Substitutions in a minibinder against ribonuclease P protein component 2

The site on ribonuclease P protein component 2 from Candidatus Aenigmatarchaeota archaeon mixes aromatic and aliphatic side chains with charged groups and exposed backbone. A binder must cover the nonpolar surface while leaving the polar groups access to water or a partner. All structures and binding effects described here come from computation, and none has been measured.

Target sequence: MREKKRYIVFRIHSEQPVPYHSLKSAIIDSLLEFLGENDFAKAKPRLIKNLCNGKEGFLQTSPKWVDPCKFALALVHQVADQKIIIQTIKVAGTIKSGKLALIANKKFP

Starting binder, 64 residues in three helices: MDEDEMIEIKAEQIVETGEIMEETGMEPNSEKYKKLKEYAKKLKEALERGDKEEVRKVLEDFLS

Computed backbone of the complex, before any changes:
């Protein structure tokens, strides 16, 4: 049976939209620091580039690694010299469900 | 979102992370994050008191 995927759907709170390459670098660095190289390789976390628009995004991983990946996202606090909050909106089993969650969850914190 | 709101939200994220790490026994790889549970407890207590200055100081120390 194929390995199941999970999508951590998040919103970015920042003064300016966050460029993708800066966001990816910061997230990967946080994941490596939190997980270590061995667990990072097992978790295989992957940002979905075409769903990241500087204000929201999707991080793909497997069910076992969702919580560690959520923690690494929460620990990102600054990107490109601006303070940011990465707030998890939902852990979804499909991209469609994640997109629906972003629409439904337009409320501020 | 103003700076005080961002500080409070980030502090709450750290508190939640520390609580789940304690419940699950998860251990982060870096020394900085190994103290996360300690900082999470300090932040939780300061948030419950409404001590915004203590929240800021503890959070800045953890993130520095």
């Amino acid at each position: 049976m194929r390995e199941k995927k999970r999508y951590i759907v998040f919103r970015i709170h920042s003064e300016q939209p966050v460029p993708y390459h800066s966001l990816k670098s910061a997230i990967i660095d946080s994941l490596l620091e939190f997980l270590g190289e061995n667990d990072f390789a097992k978790a295989k976390p992957r940002l979905i580039k075409n769903l990241c628009n500087g204000k929201e995004g999707f991080l793909q991983t497997s069910p076992k690694w969702v919580d560690p990946c959520k923690f690494a996202l929460a620990l990102v606090h600054q990107v490109a010299d601006q303070k940011i909050i990465i707030q998890t909106i939902k852990v979804a089993g499909t991209i469609k469900s994640g997109k629906l969650a972003l629409i439904a969850n337009k409320k501020f914190p | 979102m103003d700076e005080d709101e961002m500080i409070e939200i980030k502090a709450e994220q750290i508190v939640e992370t520390g609580e789940i790490m304690e419940e699950t026994g998860m251990e982060p790889n870096s020394e900085k994050y190994k103290k996360l549970k300690e900082y999470a407890k300090k932040l939780k207590e300061a948030l419950e008191r409404g001590d915004k200055e203590e929240v800021r100081k503890v959070l800045e120390d953890f993130l520095s």

Each mutant is compared with the reference, the best design up to that point. Substitutions are always in the binder.

1. F62I gives a poorer predicted binder. In helix 3, F62 rests against target L75, which the shorter, branched isoleucine hardly reaches. The binder also shifts, forming some new contacts but losing the backbone hydrogen bond from its N29 to target F34. The starting design remains the reference.

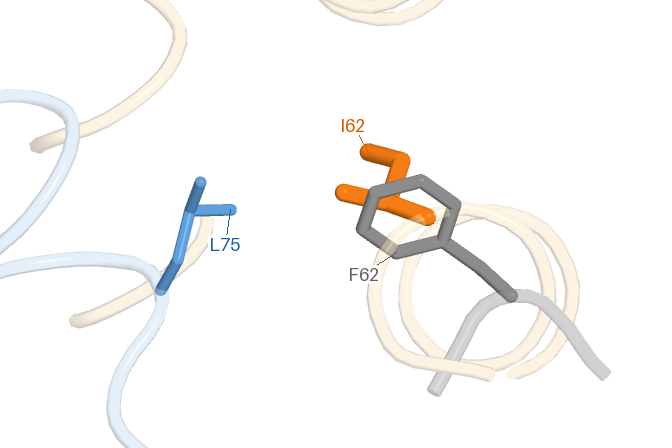
F62I near target L75, with the old side chain in gray, the new one in orange and target residues in blue. The close-ups each come from a single predicted structure, whose polar contacts are dashed; the discussion ignores those that don't recur across predictions.

2. With Q13I, predicted affinity decreases. Q13, in helix 1, lies against target A74 and hydrogen-bonds to the backbone of target I86. Isoleucine keeps the A74 contact and adds target Q87, but its side chain cannot hydrogen-bond, which probably explains the loss.

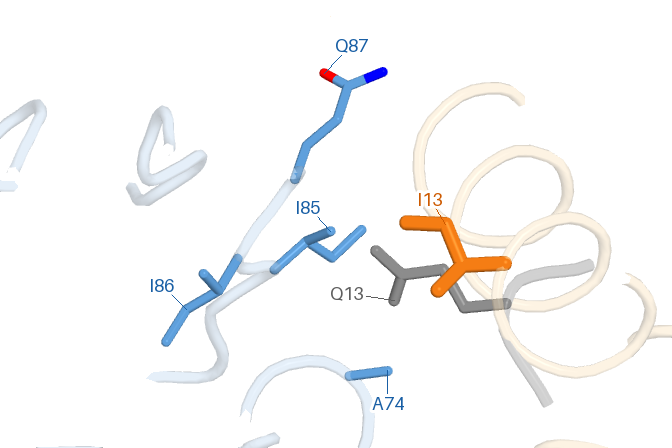
Q13I with target A74, I85, I86 and Q87.

3. E3D leaves computed binding about the same. Both acids form a salt bridge with target K83 from the start of helix 1, so the exact length seems unimportant. The reference keeps E3.

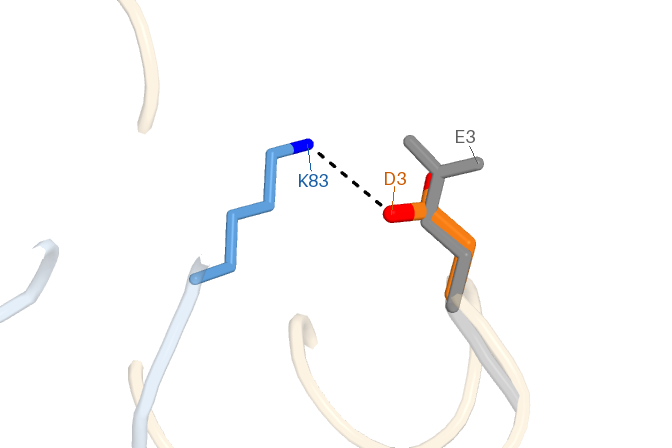
E3D with target K83.

4. The I20E mutant is expected to be a weaker binder. I20, in helix 1, lies against the ring of target F71. A carboxylate would plausibly be costly to bury there, but the mutant has no reliable pose, leaving its contacts unknown.

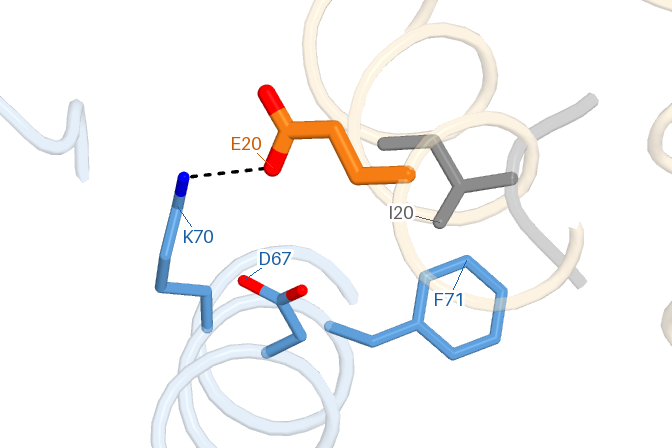
I20E with target D67, K70 and F71.

5. Predicted affinity is essentially unchanged by N29M, which is not retained. In the loop between helices 1 and 2, either residue touches target G36 and hydrogen-bonds to target F34, backbone to backbone. That bond needs no particular side chain, and methionine's added contact with target L35 brings no evident benefit.

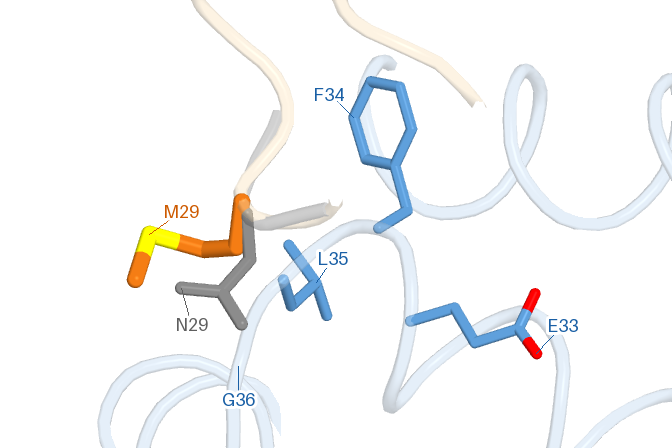
N29M with target E33, F34, L35 and G36.

6. Computed binding goes down with F62R. A flexible, charged side chain replaces the ring that meets target L75, a likely mismatch for a nonpolar neighbour. The mutant cannot be placed on the target with confidence, so this reading is tentative.

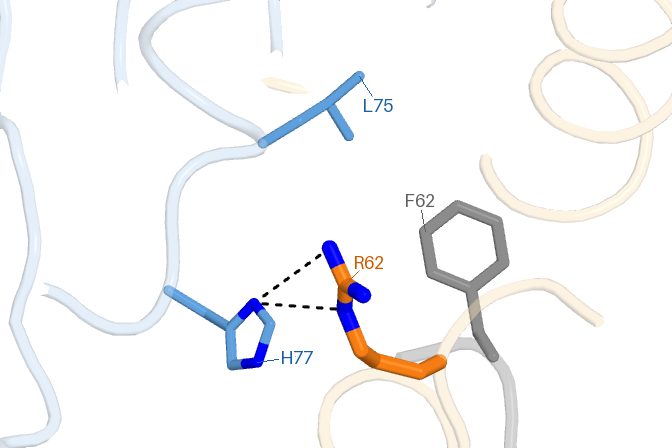
F62R with target L75 and H77.

7. F62W is a poorer predicted binder, and its pose is uncertain. Tryptophan is aromatic but bulkier than the phenylalanine beside target L75. With isoleucine and arginine also disfavoured, the size and shape of F62 may matter, perhaps for the binder's own packing as well.

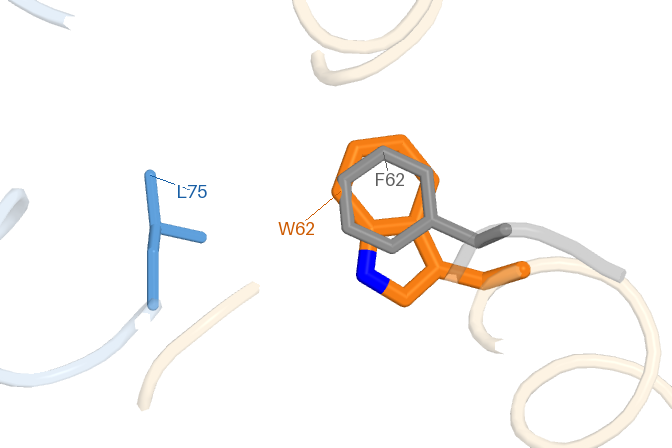
F62W with target L75.

8. Predicted affinity decreases with P28E. P28 sits against target F34 and, as a proline, restricts the backbone of the binder's loop. Glutamate would loosen that restraint and bring charge near the ring, though no dependable pose is available to confirm this.

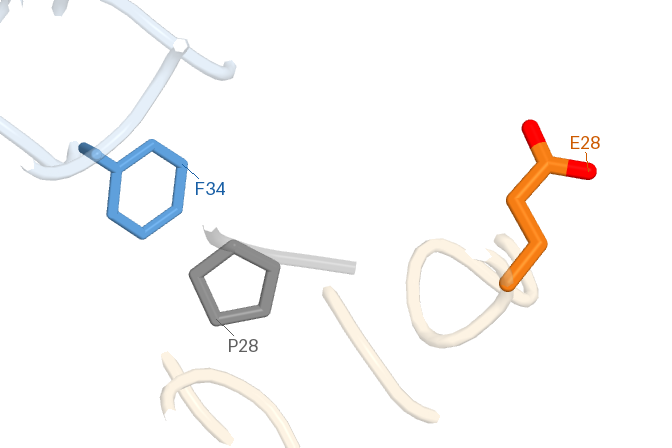
P28E with target F34, the mutant overlaid on the earlier design's pose.

9. M21Y is expected to be a weaker binder. Like methionine, tyrosine reaches from helix 1 to target F34 and F71. However, binder M26 loses target P68 and F71, and binder N29 loses target G36. The larger ring may displace the loop, at a cost that a new salt bridge from binder K32 to target E33 does not offset.

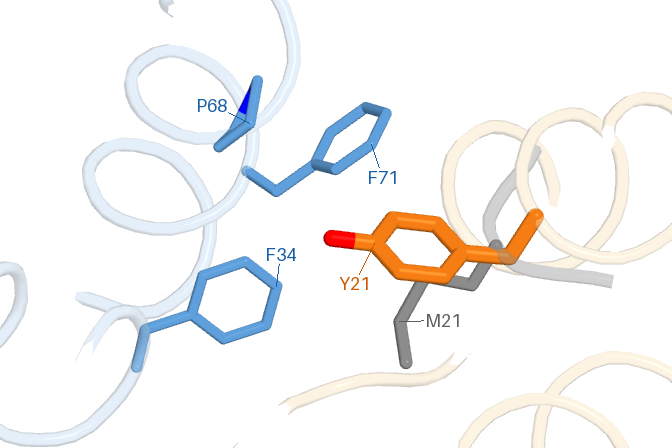
M21Y with target F34, P68 and F71.

10. With T17E, computed binding goes down. T17, in helix 1, touches target F71. As at position 20, a charge probably suits this aromatic surface poorly, although the mutant's placement is too uncertain to show it.

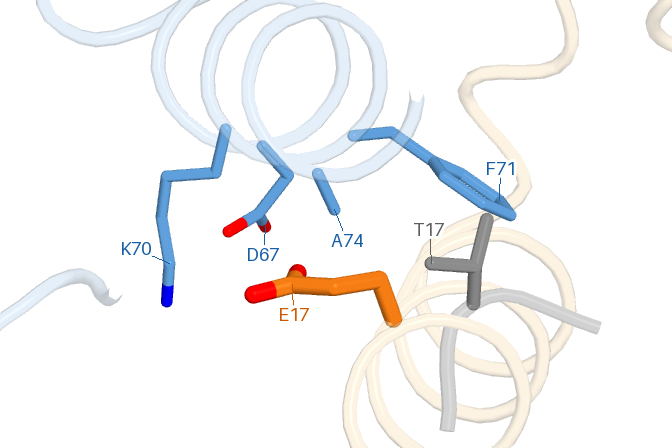
T17E with target D67, K70, F71 and A74.

11. L63F is a better predicted binder and becomes the reference. Both side chains lie against target H77 from the end of helix 3. A flat ring may cover the histidine more fully, but the unchanged contact does not itself explain the gain.

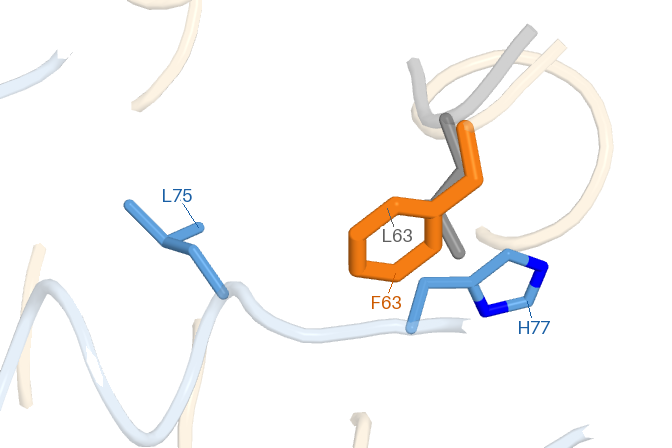
L63F with target L75 and H77.

12. Predicted affinity increases sharply with T17I, which joins L63F in the reference. Isoleucine keeps threonine's contact with target F71 and extends to target L75. It is similarly branched but longer and wholly nonpolar, so it probably fills this hydrophobic space better. Elsewhere, binder M6 and I9 gain contact with target K83 and I85, respectively, and binder S30 gains a hydrogen bond to the backbone of target E33.

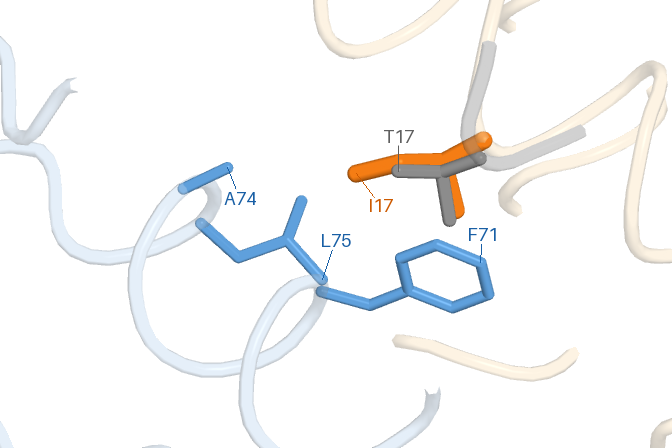
T17I with target F71, A74 and L75.

13. Y33G is expected to be a much weaker binder. From helix 2, Y33 lies across target E33, F34 and L75 and hydrogen-bonds to target S30. Glycine only grazes F34, and binder M26 and N29 lose their hold on that residue too. The tyrosine appears both to cover the target and to support the neighbouring loop.

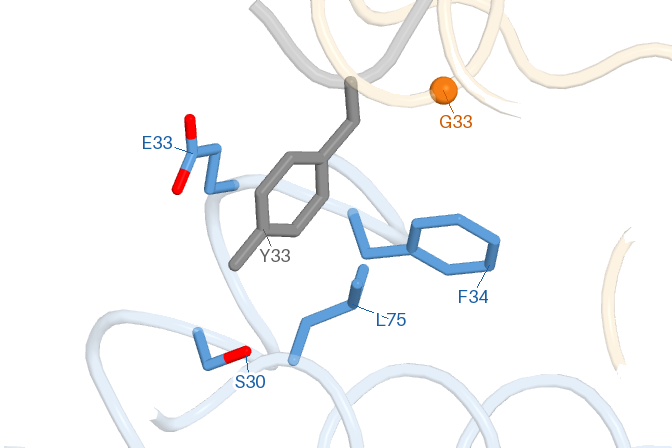
Y33G with target S30, E33, F34 and L75.

14. Computed binding goes down steeply with S30Y. In the binder's loop, tyrosine keeps the backbone-to-backbone hydrogen bond with target E33 but loses the one that the serine hydroxyl makes to that backbone. Binder Y33 also trades its hydrogen bond to target S30 for one to target E33. A small hydroxyl side chain seems to fit this network better.

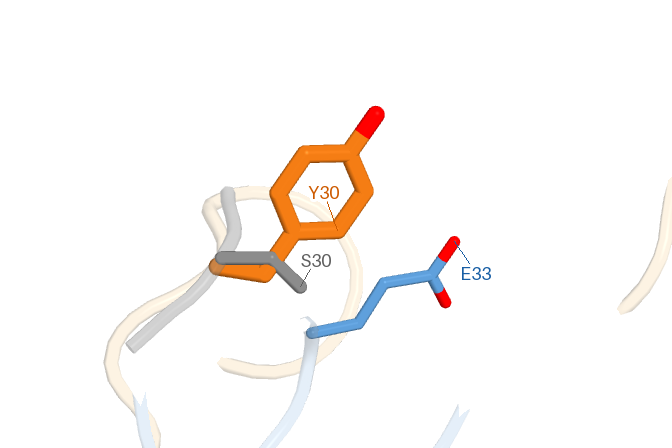
S30Y with target E33.

15. M21L is expected to be a stronger binder and is carried forward with L63F and T17I. In the outgoing reference, M21 contacts target F34, whereas leucine contacts target F71. Given the result with tyrosine, a compact aliphatic side chain may fit best beside these rings.

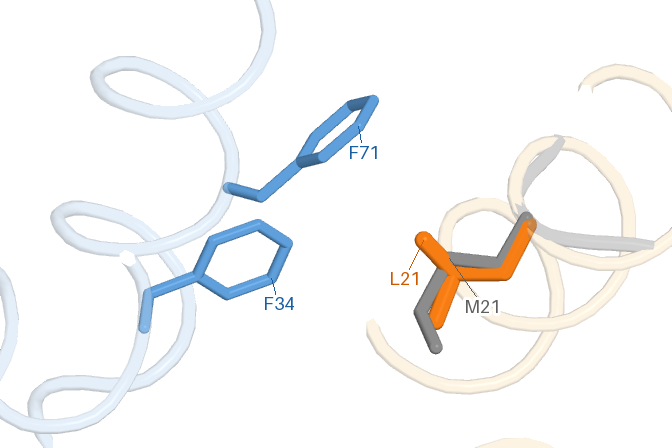
M21L with target F34 and F71.

16. The I9L mutant is a far poorer predicted binder. Both isomers meet target I85 from helix 1, so the local contact does not explain the drop. Farther away, hydrogen bonds are lost from binder N29 and S30 to target E33, and from binder Y33 to target S30. The different branching may alter how the whole binder sits.

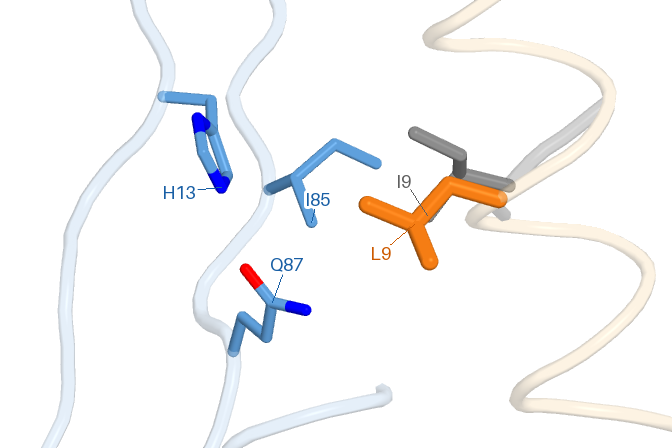
I9L with target H13, I85 and Q87.

17. K32A makes little difference to computed binding, and the reference keeps K32. Lysine and alanine at this helix 2 position both only brush target E33, so the opposite charges apparently contribute little.

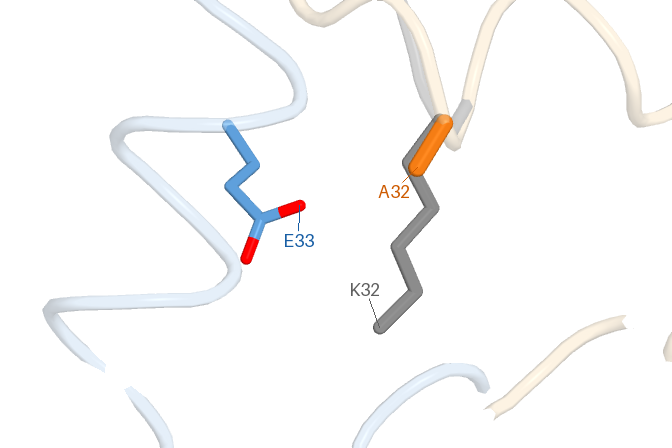
K32A with target E33.

18. With P28M, predicted affinity decreases greatly. Methionine still contacts target F34, but binder M26 loses that contact, and binder N29 loses its backbone hydrogen bonds to target E33 and F34. Since both charged and nonpolar replacements are disfavoured, proline's contribution probably lies in shaping the loop.

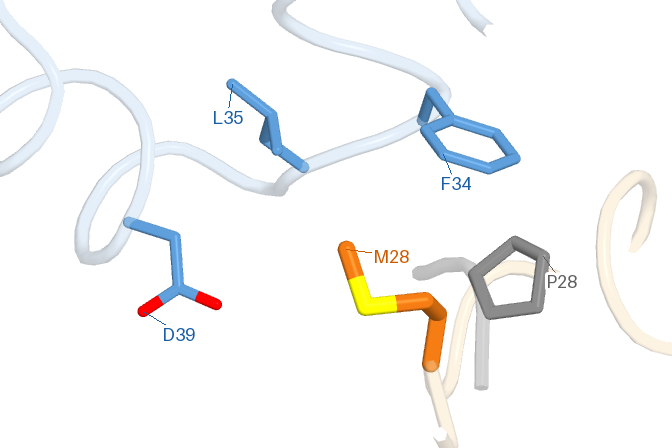
P28M with target F34, L35 and D39.

The best design overall carries T17I, M21L and L63F. It is a far better predicted binder than the starting design, and its interface is modelled with confidence.

Final sequence: MDEDEMIEIKAEQIVEIGEILEETGMEPNSEKYKKLKEYAKKLKEALERGDKEEVRKVLEDFFS

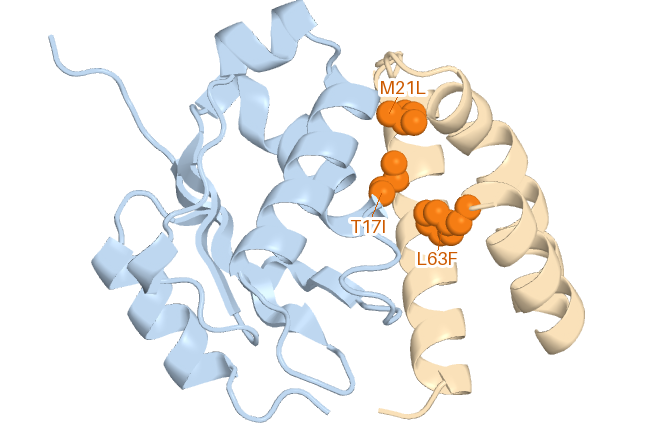
The final complex, with the target in pale blue, the binder in pale orange and the side chains that differ from the start as orange spheres.

The predictions favor nonpolar cover over target F34, F71 and L75. Binder I17, I20 and L21 supply aliphatic side chains around F71, with the largest gain coming from I17, which also reaches L75. Binder Y33 spans F34 and L75, while M26 and L36 add contacts that are not tested by substitution. Phenylalanine is preferred at binder position 63, against target H77, and at position 62, even though F62 makes no clear target contact in the final model. Against target I85, binder position 9 favors isoleucine over leucine.

The polar part of the site favors hydrogen bonds to the target's backbone. Binder Q13 provides one to target I86, and the untested K10 bonds to target A74 and V76. The binder's loop meets target E33 and F34, with proline preferred at 28 and serine at 30. Positions 3, 29 and 32 tolerate the substitutions tried. The predictions argue against glutamate at 17, 20 or 28, the bulk of tyrosine at 21 or 30, and the removal of the proline at 28, the amide at 13 or the ring at 33.